Sequence changes in a nanobody designed against a glutaredoxin family protein from Betaproteobacteria

Target: MSIDSLPYAVRVAAENYPVTLYTSADCTKECKDARDLLNSRGVPFAERMVQKQEDVDELKQLVGDYFVPALKVGKQSFRGFEAGAWNNLLDLAGYPKTAPYGSKPSGGLAK

Starting nanobody (both chains are numbered sequentially): QVQLVESGGGLVQAGGSLRLSCAASESLSNFKAMGWFRQAPGPEREFVATIRLKIGFTYYRNSVKGRFTISRDNAKNTVYLQMNNMKPEDTAVYYCAANRRYSLSLTEDYDYWGQGTQVTVSS

All structures and mutational effects described here are computed predictions, and none has been measured.

As a result of I55R/F57H/Y102M, predicted affinity falls sharply from that of the starting design, the first parent. In that binder, Ile55 lies against target Ala25 and Asp26, Phe57 against Gln51, Lys52 and Val56, and Tyr102 against Cys27, Glu30 and Val68. The mutant cannot be placed reliably. Two nonpolar side chains become polar, which may hurt, but the three effects cannot be separated.

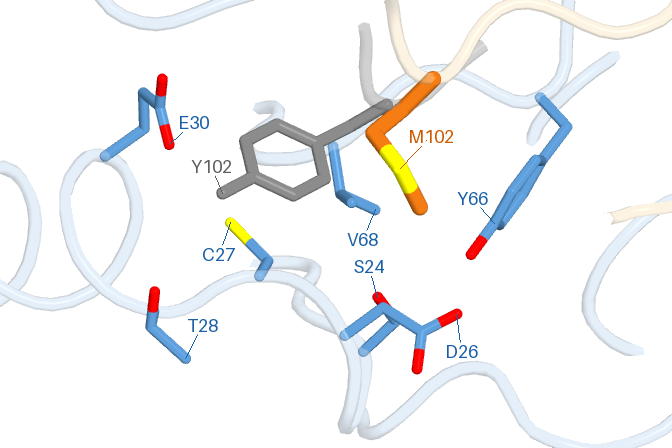
Y102M near target Asp26, Cys27, Glu30 and Val68, with the old side chain gray, the new one orange and target residues blue. Each close-up shows one of several predicted models, with close polar atoms joined by dashes; the discussion ignores those that don't recur across predictions.

Against the parent, F57L/L104G/L106Y is predicted to bind more strongly, and it becomes the new parent. The binder shifts, and Leu57 in CDR2 adds target Val50, Gln53 and Tyr66 to the residues that phenylalanine touched. In CDR3, Gly104 replaces leucine's packing on target Val56 and Tyr66 with a backbone-to-backbone hydrogen bond to Tyr66, while position 106 moves from target Asp65 to Arg79. Binder Lys32 also gains a hydrogen bond to the target Asp26 backbone. Smaller residues at 57 and 104 may allow a closer fit, though no single swap can be credited.

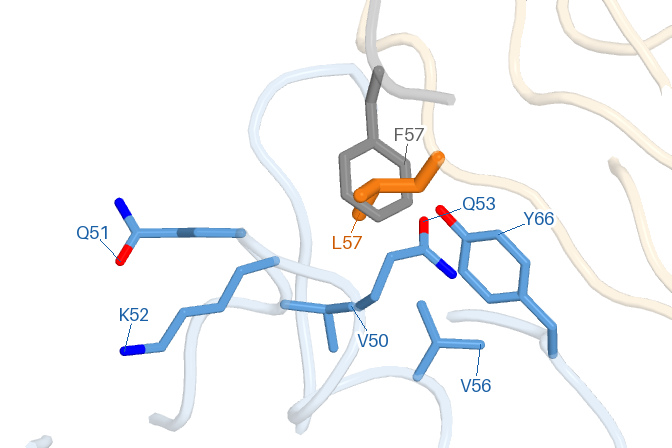
F57L beside target Val50 to Gln53, Val56 and Tyr66.

Carrying S103H, the binder forms a weaker modelled interaction than the parent. Its Ser103 hydrogen-bonds to the backbone of target Tyr66, whereas histidine bonds to that of Val68. Some contacts form elsewhere, but binder Lys32, Leu57 and Tyr102 each lose one, suggesting that the larger ring disturbs the surrounding fit.

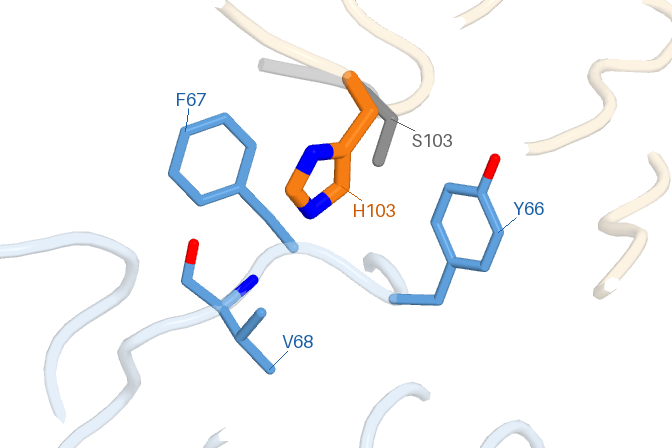
S103H beside target Tyr66, Phe67 and Val68.

Following L57D, predicted binding is greatly reduced, and no dependable complex emerges. The binder's leucine sits among target Val50, Val56, Tyr66 and the stretch from Gln51 to Gln53. Aspartate would have to shed water to enter this partly nonpolar patch, probably with little in return.

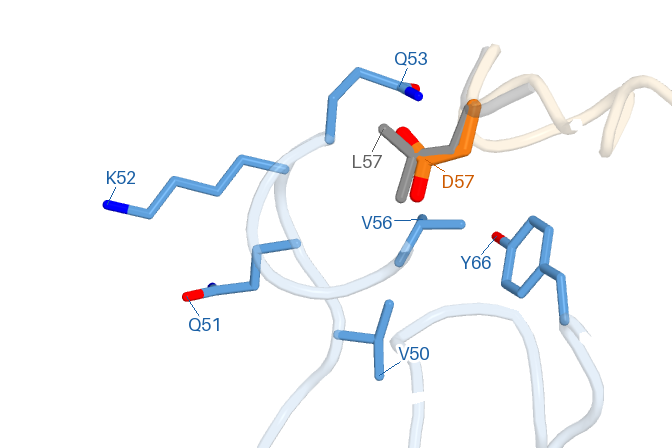
L57D overlaid on the parent's pose, near target Val50, Val56 and Tyr66.

With G104P, computed affinity drops steeply and the binder's position becomes uncertain. Its Gly104 makes the backbone hydrogen bond to target Tyr66. Proline has no amide hydrogen and restricts the backbone, so it may prevent CDR3 from taking the shape that fits here.

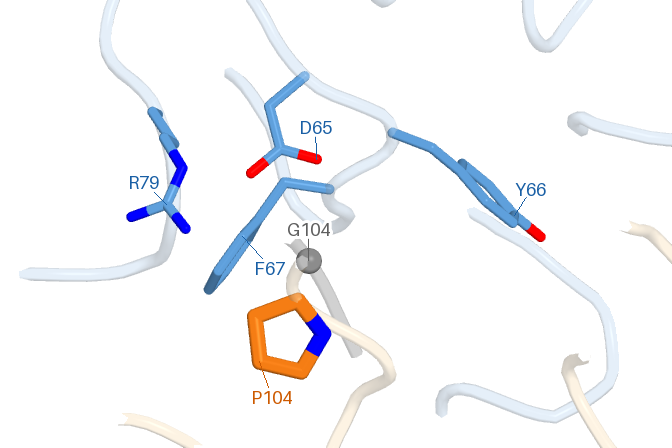
G104P near target Asp65, Tyr66, Phe67 and Arg79.

Relative to the parent, L57A/R101Q/S105D is far weaker in prediction, with no reliable binding mode. Binder Arg101 only grazes target Glu30, but alanine removes most of the well-packed side chain at 57, and aspartate puts a negative charge where Ser105 hydrogen-bonds to target Asp65. Either of the last two could account for the loss.

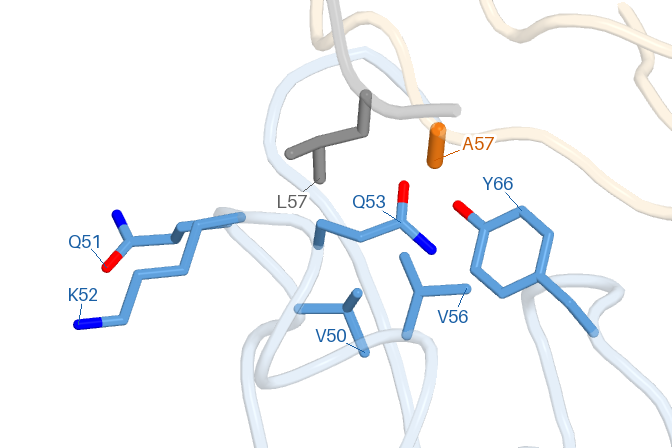
L57A beside target Val50 to Gln53, Val56 and Tyr66.

Bearing Y59G/S105Y/Y106W, the binder is expected to interact much more weakly than the parent. Glycine deletes the CDR2 ring that covers target Val56, Lys60, Asp65 and Tyr66, while the other swaps add bulk beside target Asp65 and Arg79. The mutant has no trustworthy placement, so the contributions remain unresolved.

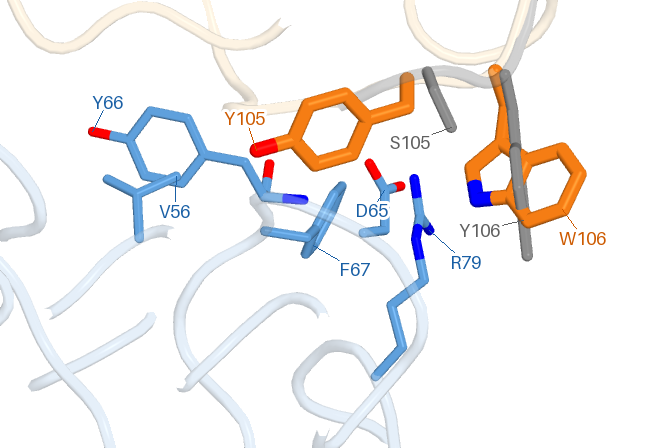
S105Y and Y106W overlaid on the parent's pose, near target Asp65, Tyr66 and Arg79.

After I55V, predicted binding is enhanced, and the mutant becomes the parent. Valine, one carbon smaller, rests on target Asp26 just as isoleucine did. Binder Ser103 and Gly104 lose their hydrogen bonds to the target Tyr66 backbone, so these appear dispensable. The contacts do not explain the gain.

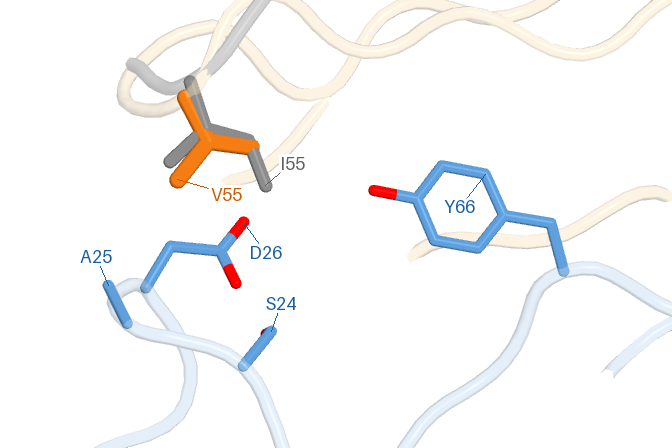
I55V near target Ser24, Ala25, Asp26 and Tyr66.

As a result of S103I, modelled affinity decreases greatly. The binder's serine now only brushes target Tyr66, Phe67 and Arg79, and isoleucine makes similarly faint contacts with Asp26, Tyr66, Phe67 and Val68. Binder Tyr59 meanwhile loses target Asp65. Together with the histidine result, this suggests that position 103 needs to stay small.

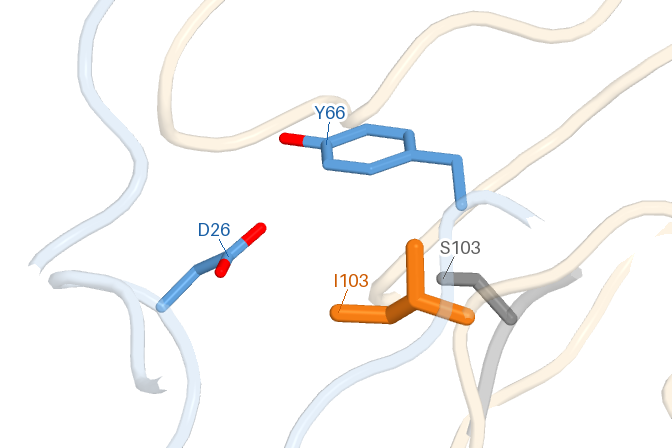
S103I near target Asp26 and Tyr66.

Compared with the parent, L53I is about equivalent in prediction and is not carried forward. Neither side chain at this CDR2 position makes a lasting contact with the target, consistent with a conservative swap outside the interface.

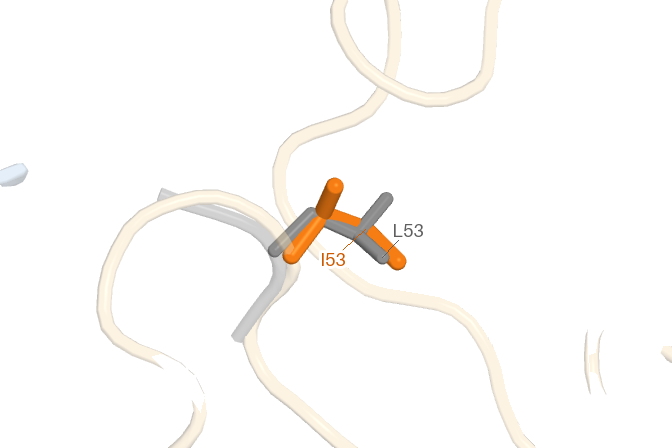
L53I, with no target residue close enough to be drawn.

Carrying M34E/R52L/Y106L, the binder forms a far weaker predicted interaction than the parent. Its Arg52 forms a salt bridge with target Asp26 and lies against Tyr66, and leucine does neither. Leu106 still reaches target Arg79. Position 34 has no steady target contact, but it usually points into the nanobody core, where a charge is costly. The lost salt bridge is thus only one plausible cause.

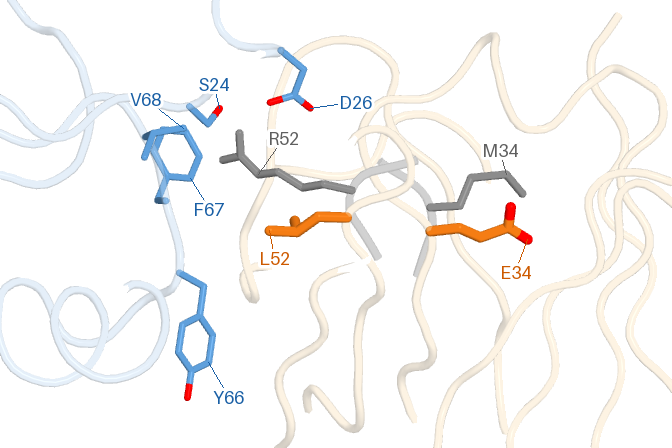
R52L and M34E, with target Asp26, Tyr66, Phe67 and Val68.

Following L57R/Y59F/S105N, computed binding is much reduced, leaving no credible complex. The swaps put a long, charged side chain in the patch around target Val56, remove the hydroxyl of binder Tyr59 and enlarge the hydrogen-bonding partner of target Asp65. The first would fit the aspartate result at 57, but it is not isolated here.

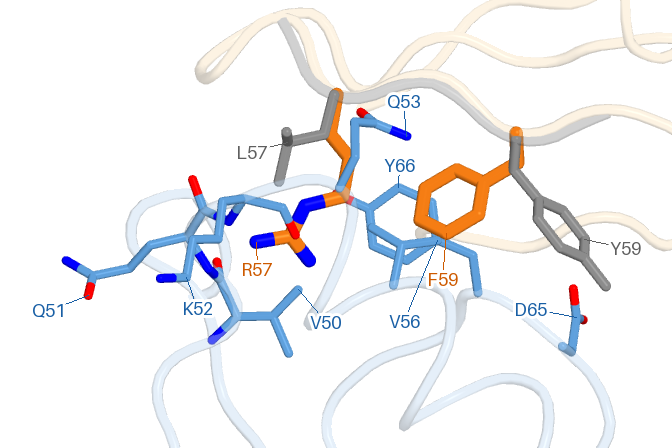
L57R and Y59F overlaid on the parent's pose, near target Lys52, Val56, Asp65 and Tyr66.

With Y106W alone, predicted affinity falls sharply. The binder's tyrosine lies against target Arg79, whereas tryptophan contacts Tyr66 and the binder shifts. Its Tyr102 gains contacts, but Lys32 and Val55 lose theirs with target Asp26, and Arg52 leaves target Tyr66. The larger ring seems to impose a less favorable arrangement.

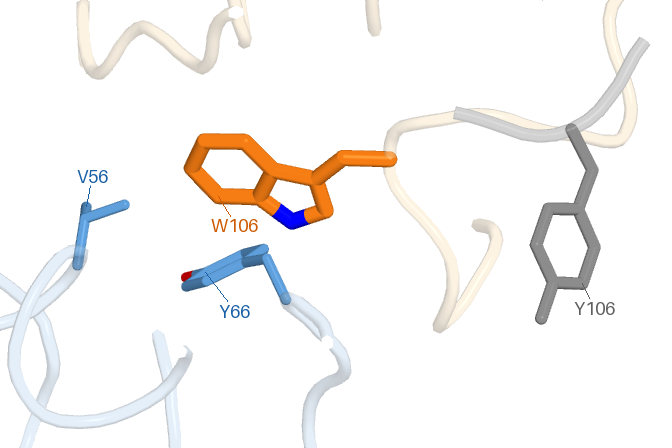
Y106W near target Val56 and Tyr66, with the old binder overlaid on the new pose.

Against the parent, K54T is predicted to be roughly equivalent and is not retained. Threonine keeps the lysine's contact with target Asp26 and adds a hydrogen bond, and binder Arg52 gains packing on the same residue. The new bond may merely offset the loss of a positive charge near the aspartate.

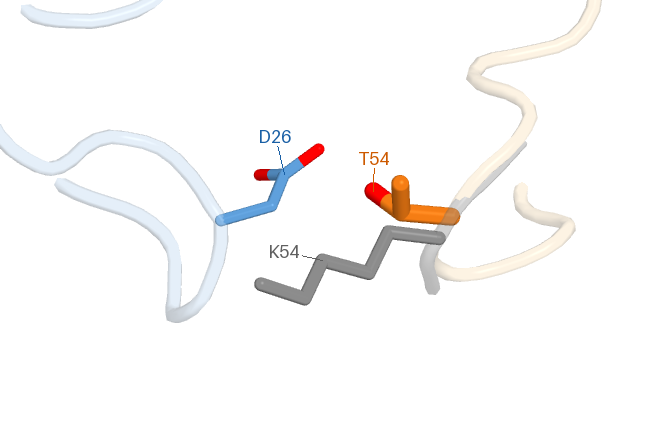
K54T beside target Asp26.

Bearing Y59L, the binder forms a modelled interaction that about matches the parent's, and the parent is kept. Leucine gives up target Val56 but still touches Lys60, Asp65 and Tyr66. Neither the aromatic ring nor its hydroxyl therefore seems essential.

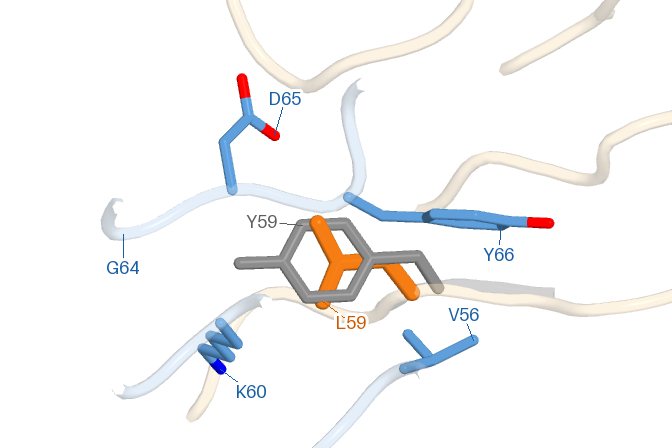
Y59L among target Val56, Lys60, Asp65 and Tyr66.

After Y102L, predicted binding is enhanced, and this mutant becomes the parent. The CDR3 tyrosine rests on target Glu30 and Phe67, whereas leucine settles against Asp26, Cys27 and Val68. A compact aliphatic side chain probably suits the nonpolar cysteine and valine surface better.

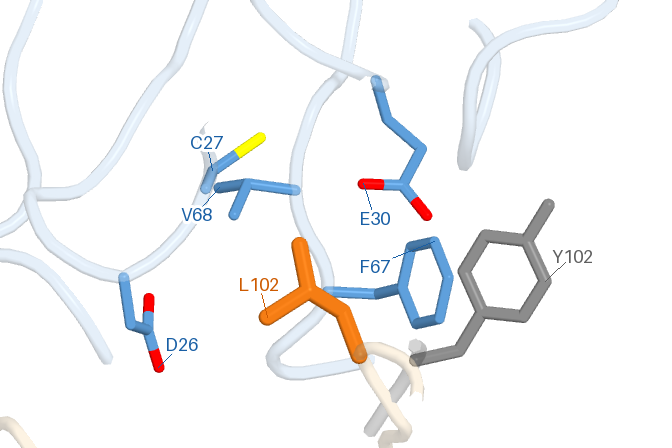
Y102L among target Asp26, Cys27, Glu30, Phe67 and Val68.

As a result of R52M, computed affinity decreases greatly. Methionine keeps the contact with target Tyr66 but cannot form the salt bridge to Asp26, and binder Leu102 loses target Asp26 and Cys27. New contacts, including a salt bridge from binder Arg101 to target Glu30, do not compensate. This single swap points to the arginine's charge as an anchor.

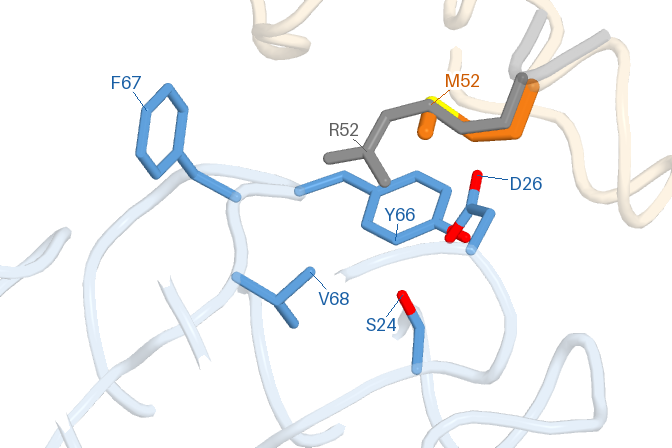
R52M near target Asp26, Tyr66, Phe67 and Val68.

Relative to the parent, Y59V is far weaker in prediction. Valine still touches target Lys60 and Tyr66 but loses both Val56 and Asp65. Leucine, which was tolerated in the previous parent, kept Asp65, so valine is probably too short to span this surface.

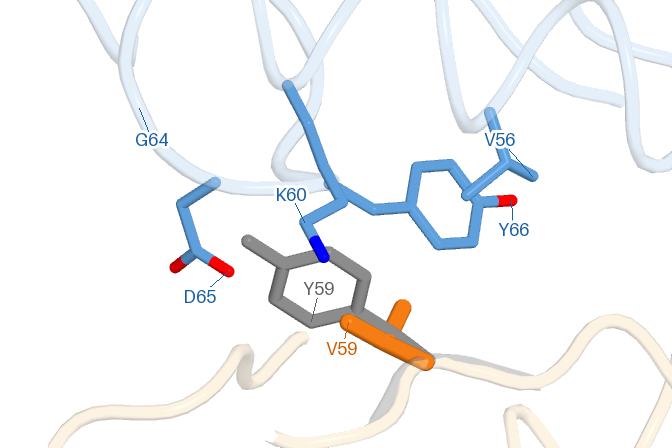
Y59V near target Val56, Lys60, Asp65 and Tyr66.

Carrying T58Q/Y59H/D109Q, the binder is expected to interact much more weakly than the parent. Its position 58 loses a backbone hydrogen bond to target Gln53, and His59 retains only target Tyr66. Gln109 replaces a like-charge approach to target Asp65 with a hydrogen bond, but forfeits the salt bridge to Arg79. The reduced coverage at 59 echoes the valine result, although any of the three may contribute.

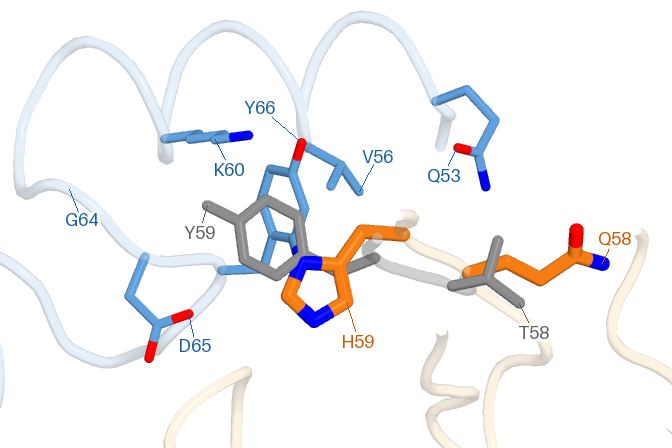
Y59H and T58Q near target Gln53, Val56, Lys60, Asp65 and Tyr66.

The best design overall is the last parent, I55V/F57L/Y102L/L104G/L106Y, which has a confidently modelled interface and is predicted to bind far better than the start.

Final nanobody: QVQLVESGGGLVQAGGSLRLSCAASESLSNFKAMGWFRQAPGPEREFVATIRLKVGLTYYRNSVKGRFTISRDNAKNTVYLQMNNMKPEDTAVYYCAANRRLSGSYTEDYDYWGQGTQVTVSS

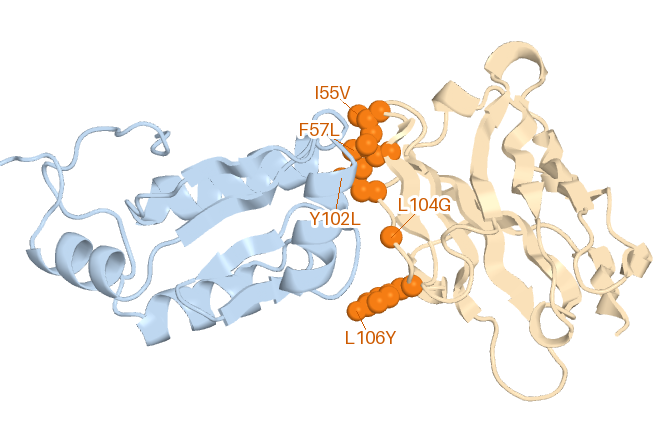
The final complex, with the target pale blue, the binder pale orange and side chains that differ from the start as orange spheres.

On this target, the predictions favor a binder that pairs Arg52 with target Asp26 and surrounds it with compact nonpolar side chains, valine at 55 and leucine at 102, the latter also reaching target Cys27 and Val68. They favor leucine at 57 against target Val50, Val56 and Tyr66, and a long side chain at 59, tyrosine or leucine, spanning target Lys60, Asp65 and Tyr66. In CDR3, the preferred design has small residues at 103 and 104, Ser105 hydrogen-bonded to target Asp65, and Tyr106 and Asp109 against target Arg79, although the roles of Ser105 and Asp109 are not tested singly. Positions 53 and 54 tolerate the swaps tried. The changes to avoid are loss of the charge at 52, a charge at 57, a short side chain at 59, bulk at 103, proline at 104 and tryptophan at 106.